Mutating a nanobody against thymidylate kinase

Our target is thymidylate kinase from Pseudomonadota: MNAQFITLDGIDGAGKTTQLNVIRDWFAAQQLPVLFTREPGGTPLGEQLRNILLTPSSQVSLHTEALMMFAARRQHLEDVILPALASGTHVVSDRFTDATFAYQGGGRGLAYDKIQQLEQWVQDDLRPNLTFILDVPLEVSVARIEGSRQKDRFEQEDPAFFARVREAYLQRAQHAPERYAVINSNREKPEVKADIEAVLNRLFNR

We start from this nanobody, numbered sequentially along the chain: QVQLQESGGGLVQAGGSLRLSCAASGSISSASTMGWYRQAPGKQREFVAISAGLVENYAGSVKGRFTISRDNAKNTVYLQMNSLEPEDTAVYYCNVARRTEAYWGQGTQVTVSA

Computed backbone of the complex, before any changes:
């Protein structure tokens, strides 16, 4: 089996940190080589761009925001993702291009064909083998964000923004159901864990 | 093309330390990942450590005891191995990779005696 590129996505407050730990534990139990990374980030340039993009006081136009996401993504592909896959190492990324379609596209109104053009230019034919979409009702997401320490630039958006982002994720999953696993994260931790492990077991023939 | 040569293996008592080195024939500053793997006799090669960009990971059995690093000026990749145990006995291979290609060393033997 070739090295797998797996991504984890969902609206803010959907519980990504908890489920990343489930995935980490699954890979450790299988004794499989894996790197866990994040976007924007994973490289010195990407972490600098992440700081700018998440800082509430940053003044970034919508097109510039998308370009910065893809700049970070290109560096990340070159330095981390593609070489790890070439070495036979699986990659799990906390967010990837689906997040750009959801947040910059669905949430902020950037035309999807613009994002598709950037995706093709930056990634060529590279796509995740599997994307987990963590889904929760909007009110659960909002409540979890309000319980956070300091909100980042995206977490400060209103509920209508997060509703559009959630819908964009679900529409993407509906249009390519073979690549996405939509996980209802508004359930008890063992139930969510079992679903994630079942998806991983199927992908790796376990 | 990059050729890799491991060194620093040997015999050590349990609880001891070793530092493996992996010299590259070409600059490793263009290599985007570096990794260490090991193989005990009759077993499959298993993952030990990997580093790429700002991220790294370790096999659970070595986490907290082993550290991967790189010195680009010396074209060398390292594995610092502390608190060695008999189950760490294996041939250790270094690996570096770029976007589409991966390179392997020939291996160095590490033997940990009780």
């Amino acid at each position: 089996m070739n090295a797998q590129f797996i991504t984890l996505d969902g609206i803010d407050g959907a519980g990504k940190t908890t489920q990343l730990n489930v995935i980490r534990d699954w890979f450790a139990a299988q004794q499989l080589p894996v790197l866990f990374t994040r976007e924007p980030g994973g490289t010195p340039l990407g972490e600098q761009l992440r700081n700018i993009l998440l800082t509430p006081s940053s003044q970034v136009s919508l097109h510039t925001e998308a370009l910065m996401m893809f700049a970070a993504r290109r560096q990340h592909l070159e330095d981390v993702i593609l070489p790890a896959l070439a070495s036979g190492t699986h990659v799990v990324s906390d967010r990837f291009t689906d997040a750009t379609f959801a947040y910059q596209g669905g949430g902020r109104g950037l035309a999807y064909d613009k994002i598709q053009q950037l995706e093709q230019w930056v990634q060529d034919d590279l796509r995740p083998n599997l994307t987990f979409i963590l889904d929760v009702p909007l009110e659960v997401s909002v409540a979890r964000i309000e319980g956070s320490r300091q909100k980042d630039r995206f977490e400060q958006e209103d509920p209508a923004f997060f509703a559009r982002v959630r819908e964009a994720y679900l529409q993407r999953a509906q249009h390519a159901p073979e690549r996405y696993a939509v996980i209802n994260s508004n359930r008890e931790k063992p139930e969510v864990k079992a679903d994630i492990e079942a998806v991983l077991n199927r992908l790796f023939n376990r | 093309q990059v050729q890799l040569q491991e060194s620093g293996g040997g015999l050590v008592q349990a609880g001891g330390s070793l530092r493996l080195s992996c010299a590259a024939s070409g600059s490793i500053s263009s290599a985007s990942t570096m990794g260490w793997y090991r193989q005990a006799p009759g077993k499959q090669r298993e993952f030990v450590a990997i580093s790429a960009g700002l991220v790294e990971n370790y096999a659970g059995s070595v986490k907290g005891r082993f550290t991967i690093s790189r010195d680009n000026a010396k074209n060398t990749v390292y594995l610092q191995m502390n608190s060695l145990e008999p189950e760490d006995t294996a041939v250790y291979y270094c690996n570096v990779a770029r976007r589409t290609e991966a390179y392997w060393g020939q291996g160095t033997q590490v033997t940990v005696s009780a």

Every structure and every effect on binding here comes from computation, not from experiment.

We begin with N57→I in CDR2, where the binder's asparagine hydrogen-bonds to the backbone of target V34. In terms of predicted binding, this is a large step backward from the starting design. The model can no longer place the nanobody with confidence. An isoleucine side chain cannot hydrogen-bond, so we have probably removed an anchor to the target's strand.

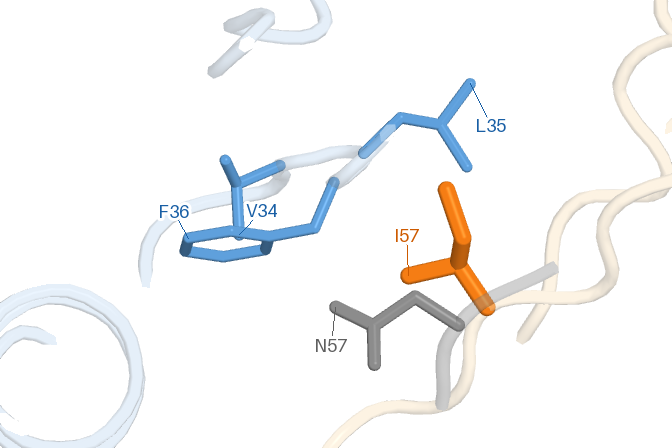
N57→I, laid onto the earlier design's pose near target V34, L35 and F36, with the old side chain gray, the new one orange and target residues blue. In every panel, a dashed line is a polar contact in that particular model; only those that persist from model to model count as bonds in the text.

Now take A102→G in CDR3, where the alanine just grazes target A86 and S87. Once this mutation is made, the modelled interaction is undermined. Glycine keeps no steady contact, and binder R99 comes away from target L82. Perhaps the extra backbone freedom loosens the loop.

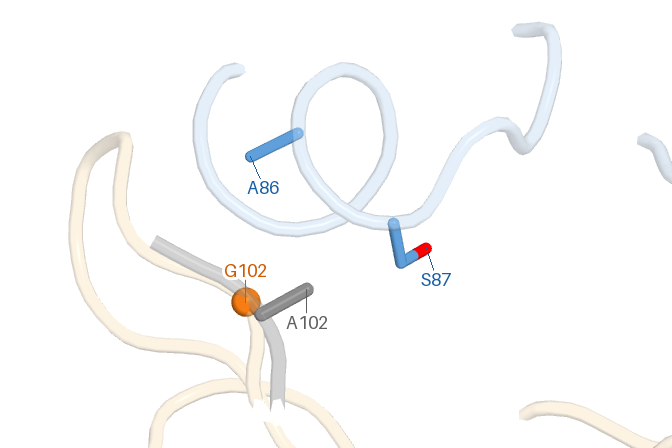
A102→G beside target A86 and S87.

In the same loop, A97→S changes an alanine that rests against P83 and S87 on a target helix. The substitution reduces predicted affinity. Serine keeps P83 but loses S87, and binder R99 again leaves target L82. A hydroxyl may be a poor fit where a plain methyl sits comfortably.

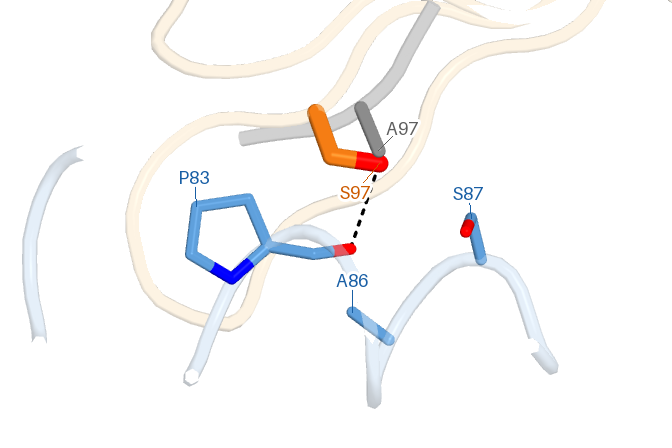
A97→S with target P83, A86 and S87.

Back in CDR2, E56→T replaces a glutamate that only brushes target L35. This may render the binder less potent than the starting design, by our prediction. Threonine makes no lasting contact, though losing so faint a touch hardly explains the result.

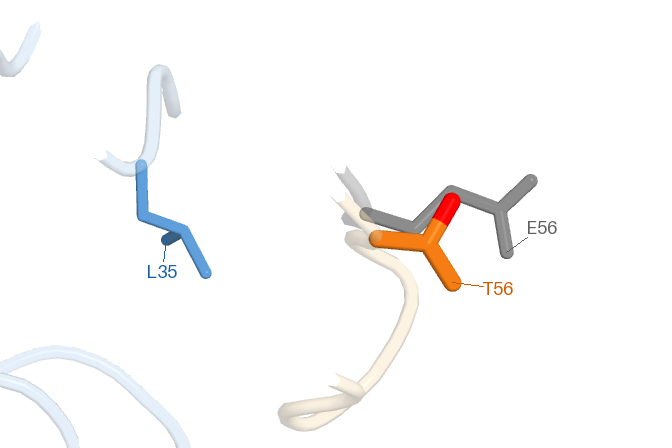
E56→T next to target L35.

Next is G53→S, at a CDR2 glycine in light contact with target G42, D79 and V80. For predicted binding, this is an improvement, and it becomes the best design so far. Serine hydrogen-bonds to the backbone of target G42 and sits against T43. Binder V55 also picks up target V80, while binder L54 lets go of target E47. The likely gain is a small polar group reaching a backbone partner in the target's loop.

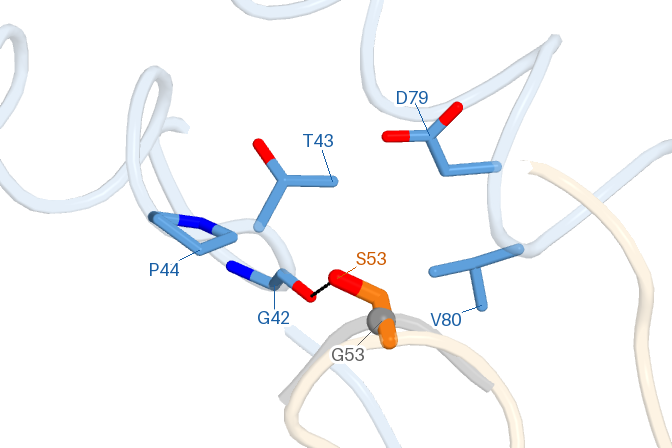
G53→S among target G42, T43, P44, D79 and V80.

With that serine in place, we try R98→P in CDR3, where the arginine skims target P83. The computed interaction is weakened. Proline skims P83 too, so the contacts offer no explanation, although its rigid ring might strain the loop.

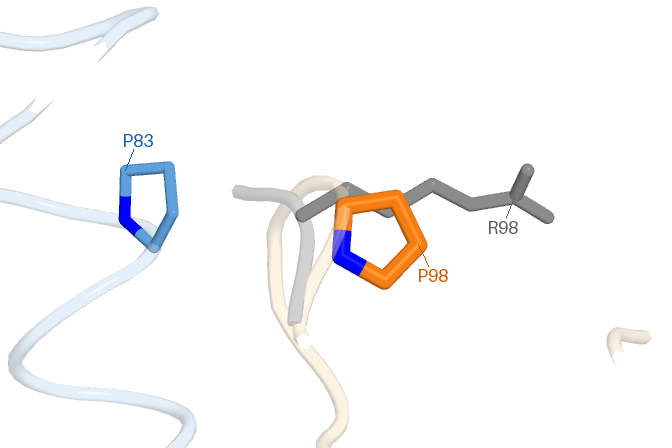
R98→P near target P83.

Then comes I50→F + N57→F + N95→M. The binder's I50 lies against target L35 and T89, its N57 bonds to the backbone of target V34, and its N95 grazes target S87. Together, these substitutions sharply reduce predicted affinity, and no reliable pose emerges. We cannot divide the blame, but removing the asparagine at 57 has already had this effect by itself.

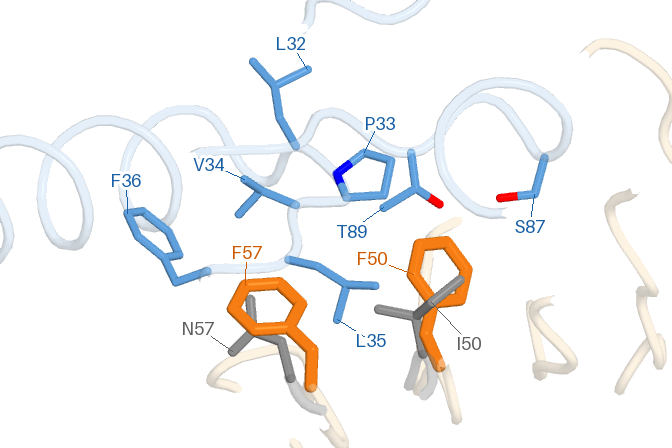
I50→F and N57→F, laid onto the earlier design's pose near target P33, V34, L35 and T89.

Consider L54→T + V55→D + R99→K. Binder L54 covers target G42, T43 and P44, with a backbone hydrogen bond to G42. Binder V55 nestles against target L35, T37 and V80, and R99 sits near the like charge of target R74. The combination is expected to make the binder far less potent than the best design so far. Threonine scarcely reaches the loop, aspartate keeps only L35, and lysine touches the helix faintly. Binder S53 and A97 lose packing as well. Putting polar groups in place of the two greasy CDR2 side chains plausibly costs much, though the lysine may contribute.

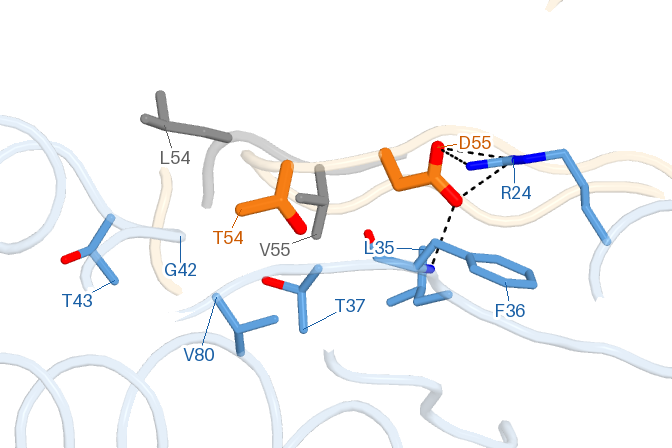
V55→D and L54→T with target L35, T37, G42, T43 and V80.

Our next design is T33→V + L54→I + V55→L. In CDR1, the threonine rests on target P83 and A84, while L54 and V55 cover the loop and strand we just saw. In terms of modelled binding, this is a step forward, and we carry all three mutations on. Valine keeps P83 and A84. Isoleucine gives up the backbone hydrogen bond but extends to target E47, and leucine lies on target L35 and T37. Elsewhere, binder S32 hydrogen-bonds to the backbone of target D79 and binder R99 forms a salt bridge with target E78, while A52 and A97 on the binder lose some packing. Better nonpolar fit is a reasonable guess, but no single mutation can claim the credit.

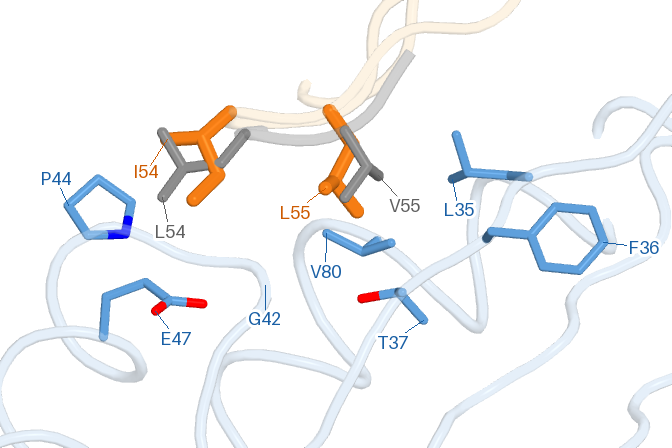
L54→I and V55→L with target L35, T37, G42, P44, E47 and V80.

From there we make I50→Y + I54→L + N57→D. Here binder I50 contacts target T89, I54 spans target G42, T43, P44 and E47, and N57 still holds the backbone of target V34. With these changes, the predicted interaction is severely undermined. Tyrosine lies on L35 instead of T89, leucine loses G42, and aspartate merely brushes target R24. Unlike asparagine, aspartate has no side-chain hydrogen to donate, which may explain the missing backbone bond. The other two mutations could also matter.

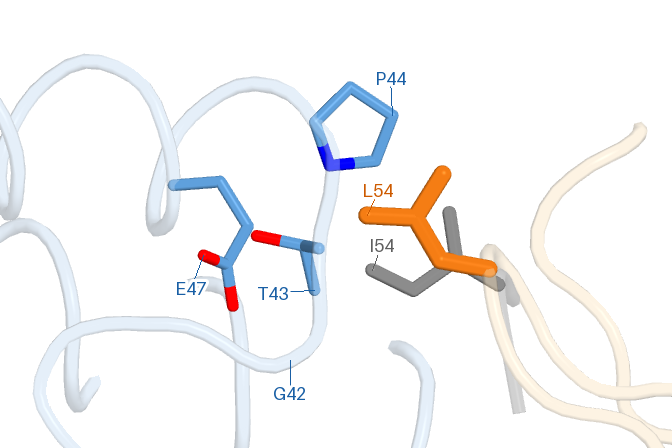
I54→L against target G42, T43, P44 and E47.

Now M34→V, at a binder methionine in CDR1 that has no steady contact with the target. The substitution enhances predicted affinity and gives us a new best design so far. The valine makes no steady contact either, but other residues shift. Binder A31, I50 and A52 settle onto target D79, P33 and V80 respectively, while the recent S32 hydrogen bond and R99 salt bridge disappear. The effect is presumably indirect, perhaps through how this side chain supports the binding loops.

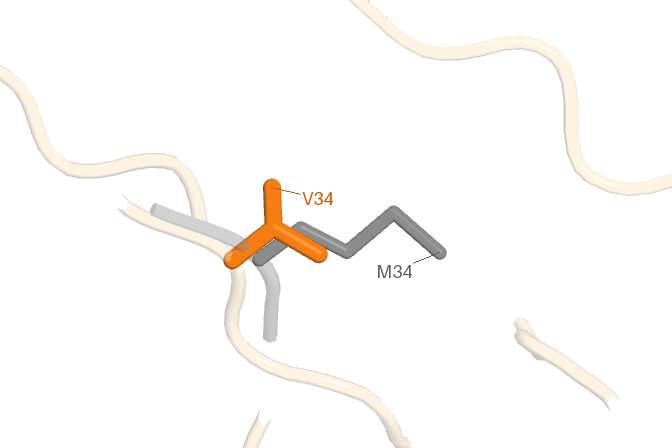
M34→V in the binder, with no target residue close enough to draw.

We return to CDR2 with S53→Q, replacing the serine that bonds to the backbone of target G42 and touches T43. The model suggests a less potent binder than the best design so far. Glutamine reaches target T43, D79 and V80 but loses the hydrogen bond, and its binder neighbors I54 and L55 lose T43 and V80 respectively. It is probably too long for a spot where serine fits.

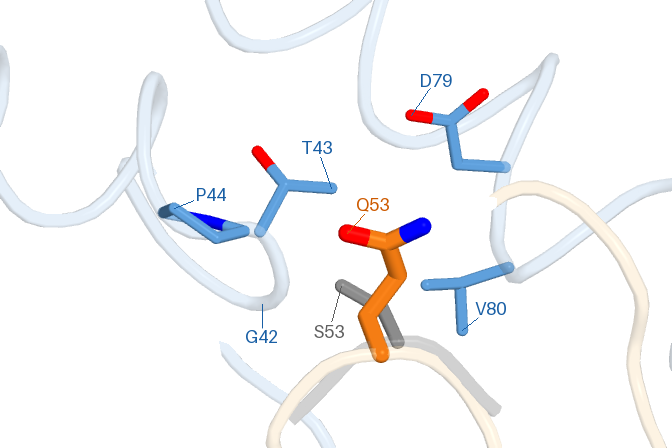
S53→Q among target G42, T43, P44, D79 and V80.

Next we have I50→F + E56→D + N95→S. Binder I50 now packs against target P33, L35 and T89, whereas E56 and N95 only graze target L35 and S87. For computed binding, this is a long step backward. Phenylalanine trades target P33 for V34, and the two shortened side chains lose steady contact. Binder Y37 gains a hydrogen bond to target T89 and binder A102 meets A86, but the binder's V33, L55 and A97 all lose packing. The ring may be nudging the nanobody out of position, though this design cannot isolate that.

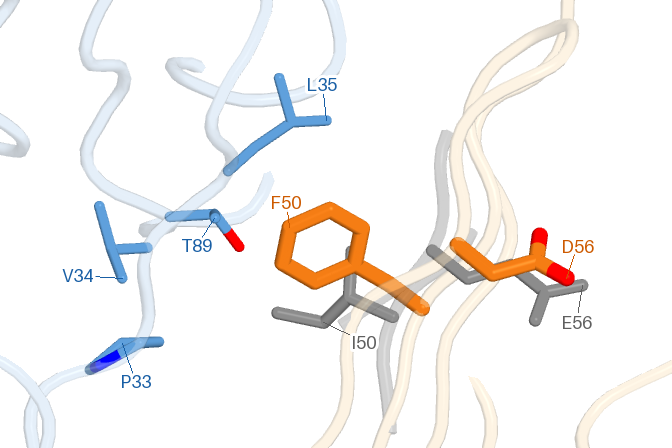
I50→F and E56→D with target P33, V34, L35 and T89.

E56→R reverses the charge of the glutamate that brushes target L35. Once it is made, the predicted interaction is about the same, so we keep the glutamate. Arginine brushes L35 in much the same way. Since threonine fares worse here, a long side chain may matter more than the sign of its charge.

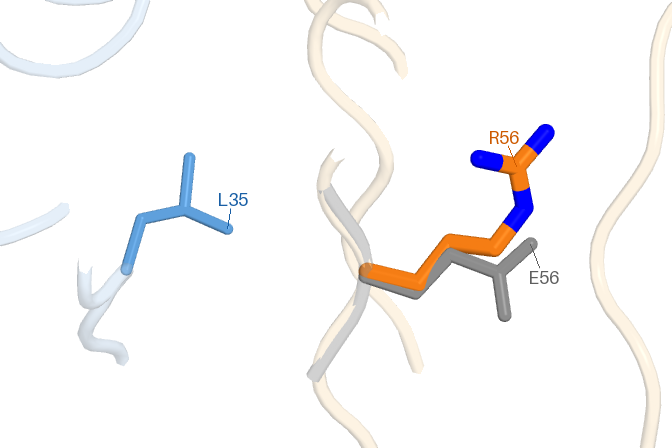
E56→R next to target L35.

In CDR3, E101→T alters a glutamate in faint contact with target A86. The substitution is roughly neutral for predicted affinity, and we do not adopt it. Threonine keeps that faint contact, although binder I50 slips off target P33. This position seems to be peripheral.

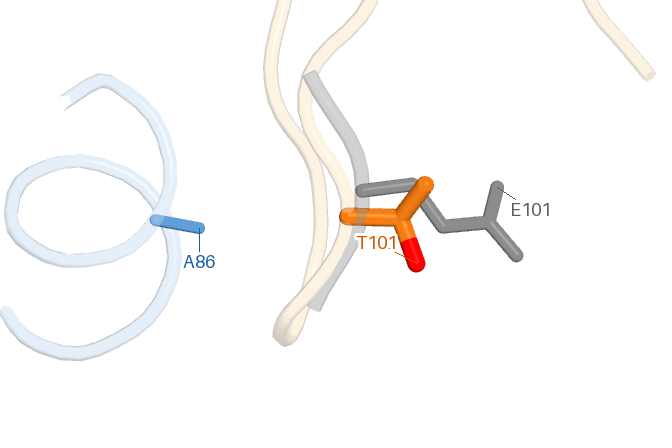
E101→T beside target A86.

Now look at L55→F, where the binder's leucine rests against target T37 and V80. By our prediction, this leaves the binder far less potent than the best design so far. Phenylalanine keeps T37 but swaps V80 for G42. Binder I50 loses target P33 and L35, and binder A52 moves from V80 to L35. New contacts from binder Y37 and A102 to target T89 and A86 evidently do not compensate. A site that accepts valine and leucine appears too tight for a ring.

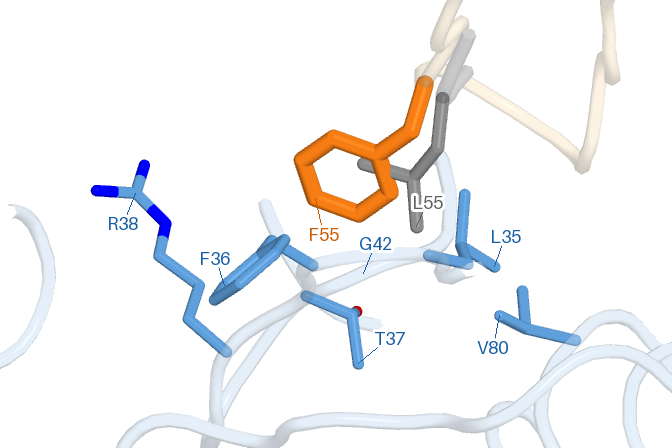
L55→F with target L35, F36, T37, R38, G42 and V80.

The best design overall, then, carries T33→V + M34→V + G53→S + L54→I + V55→L. It is predicted to bind far better than the starting nanobody, in a confidently modelled pose.

Here is its sequence: QVQLQESGGGLVQAGGSLRLSCAASGSISSASVVGWYRQAPGKQREFVAISASILENYAGSVKGRFTISRDNAKNTVYLQMNSLEPEDTAVYYCNVARRTEAYWGQGTQVTVSA

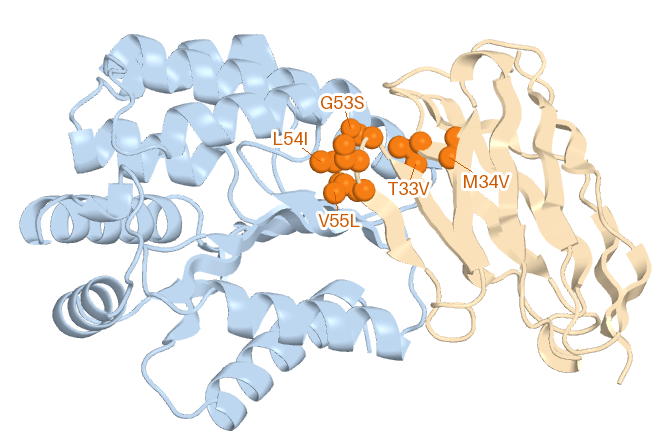
The final complex, with the target pale blue, the binder pale orange and the side chains that differ from the start as orange spheres.

So what does this target want from a binder? The predictions favor a CDR2 with polar anchors on the target's backbone: asparagine at 57 for V34, and a small serine at 53 for G42. Around them they favor aliphatic side chains, with binder I50 on target P33, L35 and T89, I54 on the G42 loop and adjoining helix, and L55 on T37 and V80. Framework F47 also rests on target P33.

Along the target's helix from D79 to S87, the favored design uses compact nonpolar residues, the binder's A31, V33 and A97, with its R99 lying on target L82. Behind the interface, valine at binder position 34 is preferred to methionine. Position 101 tolerates threonine, and 56 tolerates arginine.

The predictions argue against replacing binder N57, lengthening S53, shortening E56, putting a ring at 55, adding a hydroxyl at 97, or introducing proline at 98 or glycine at 102. Aromatics at 50 and polar residues at 54 and 55 also look unfavorable, though we see those only in combination with other mutations.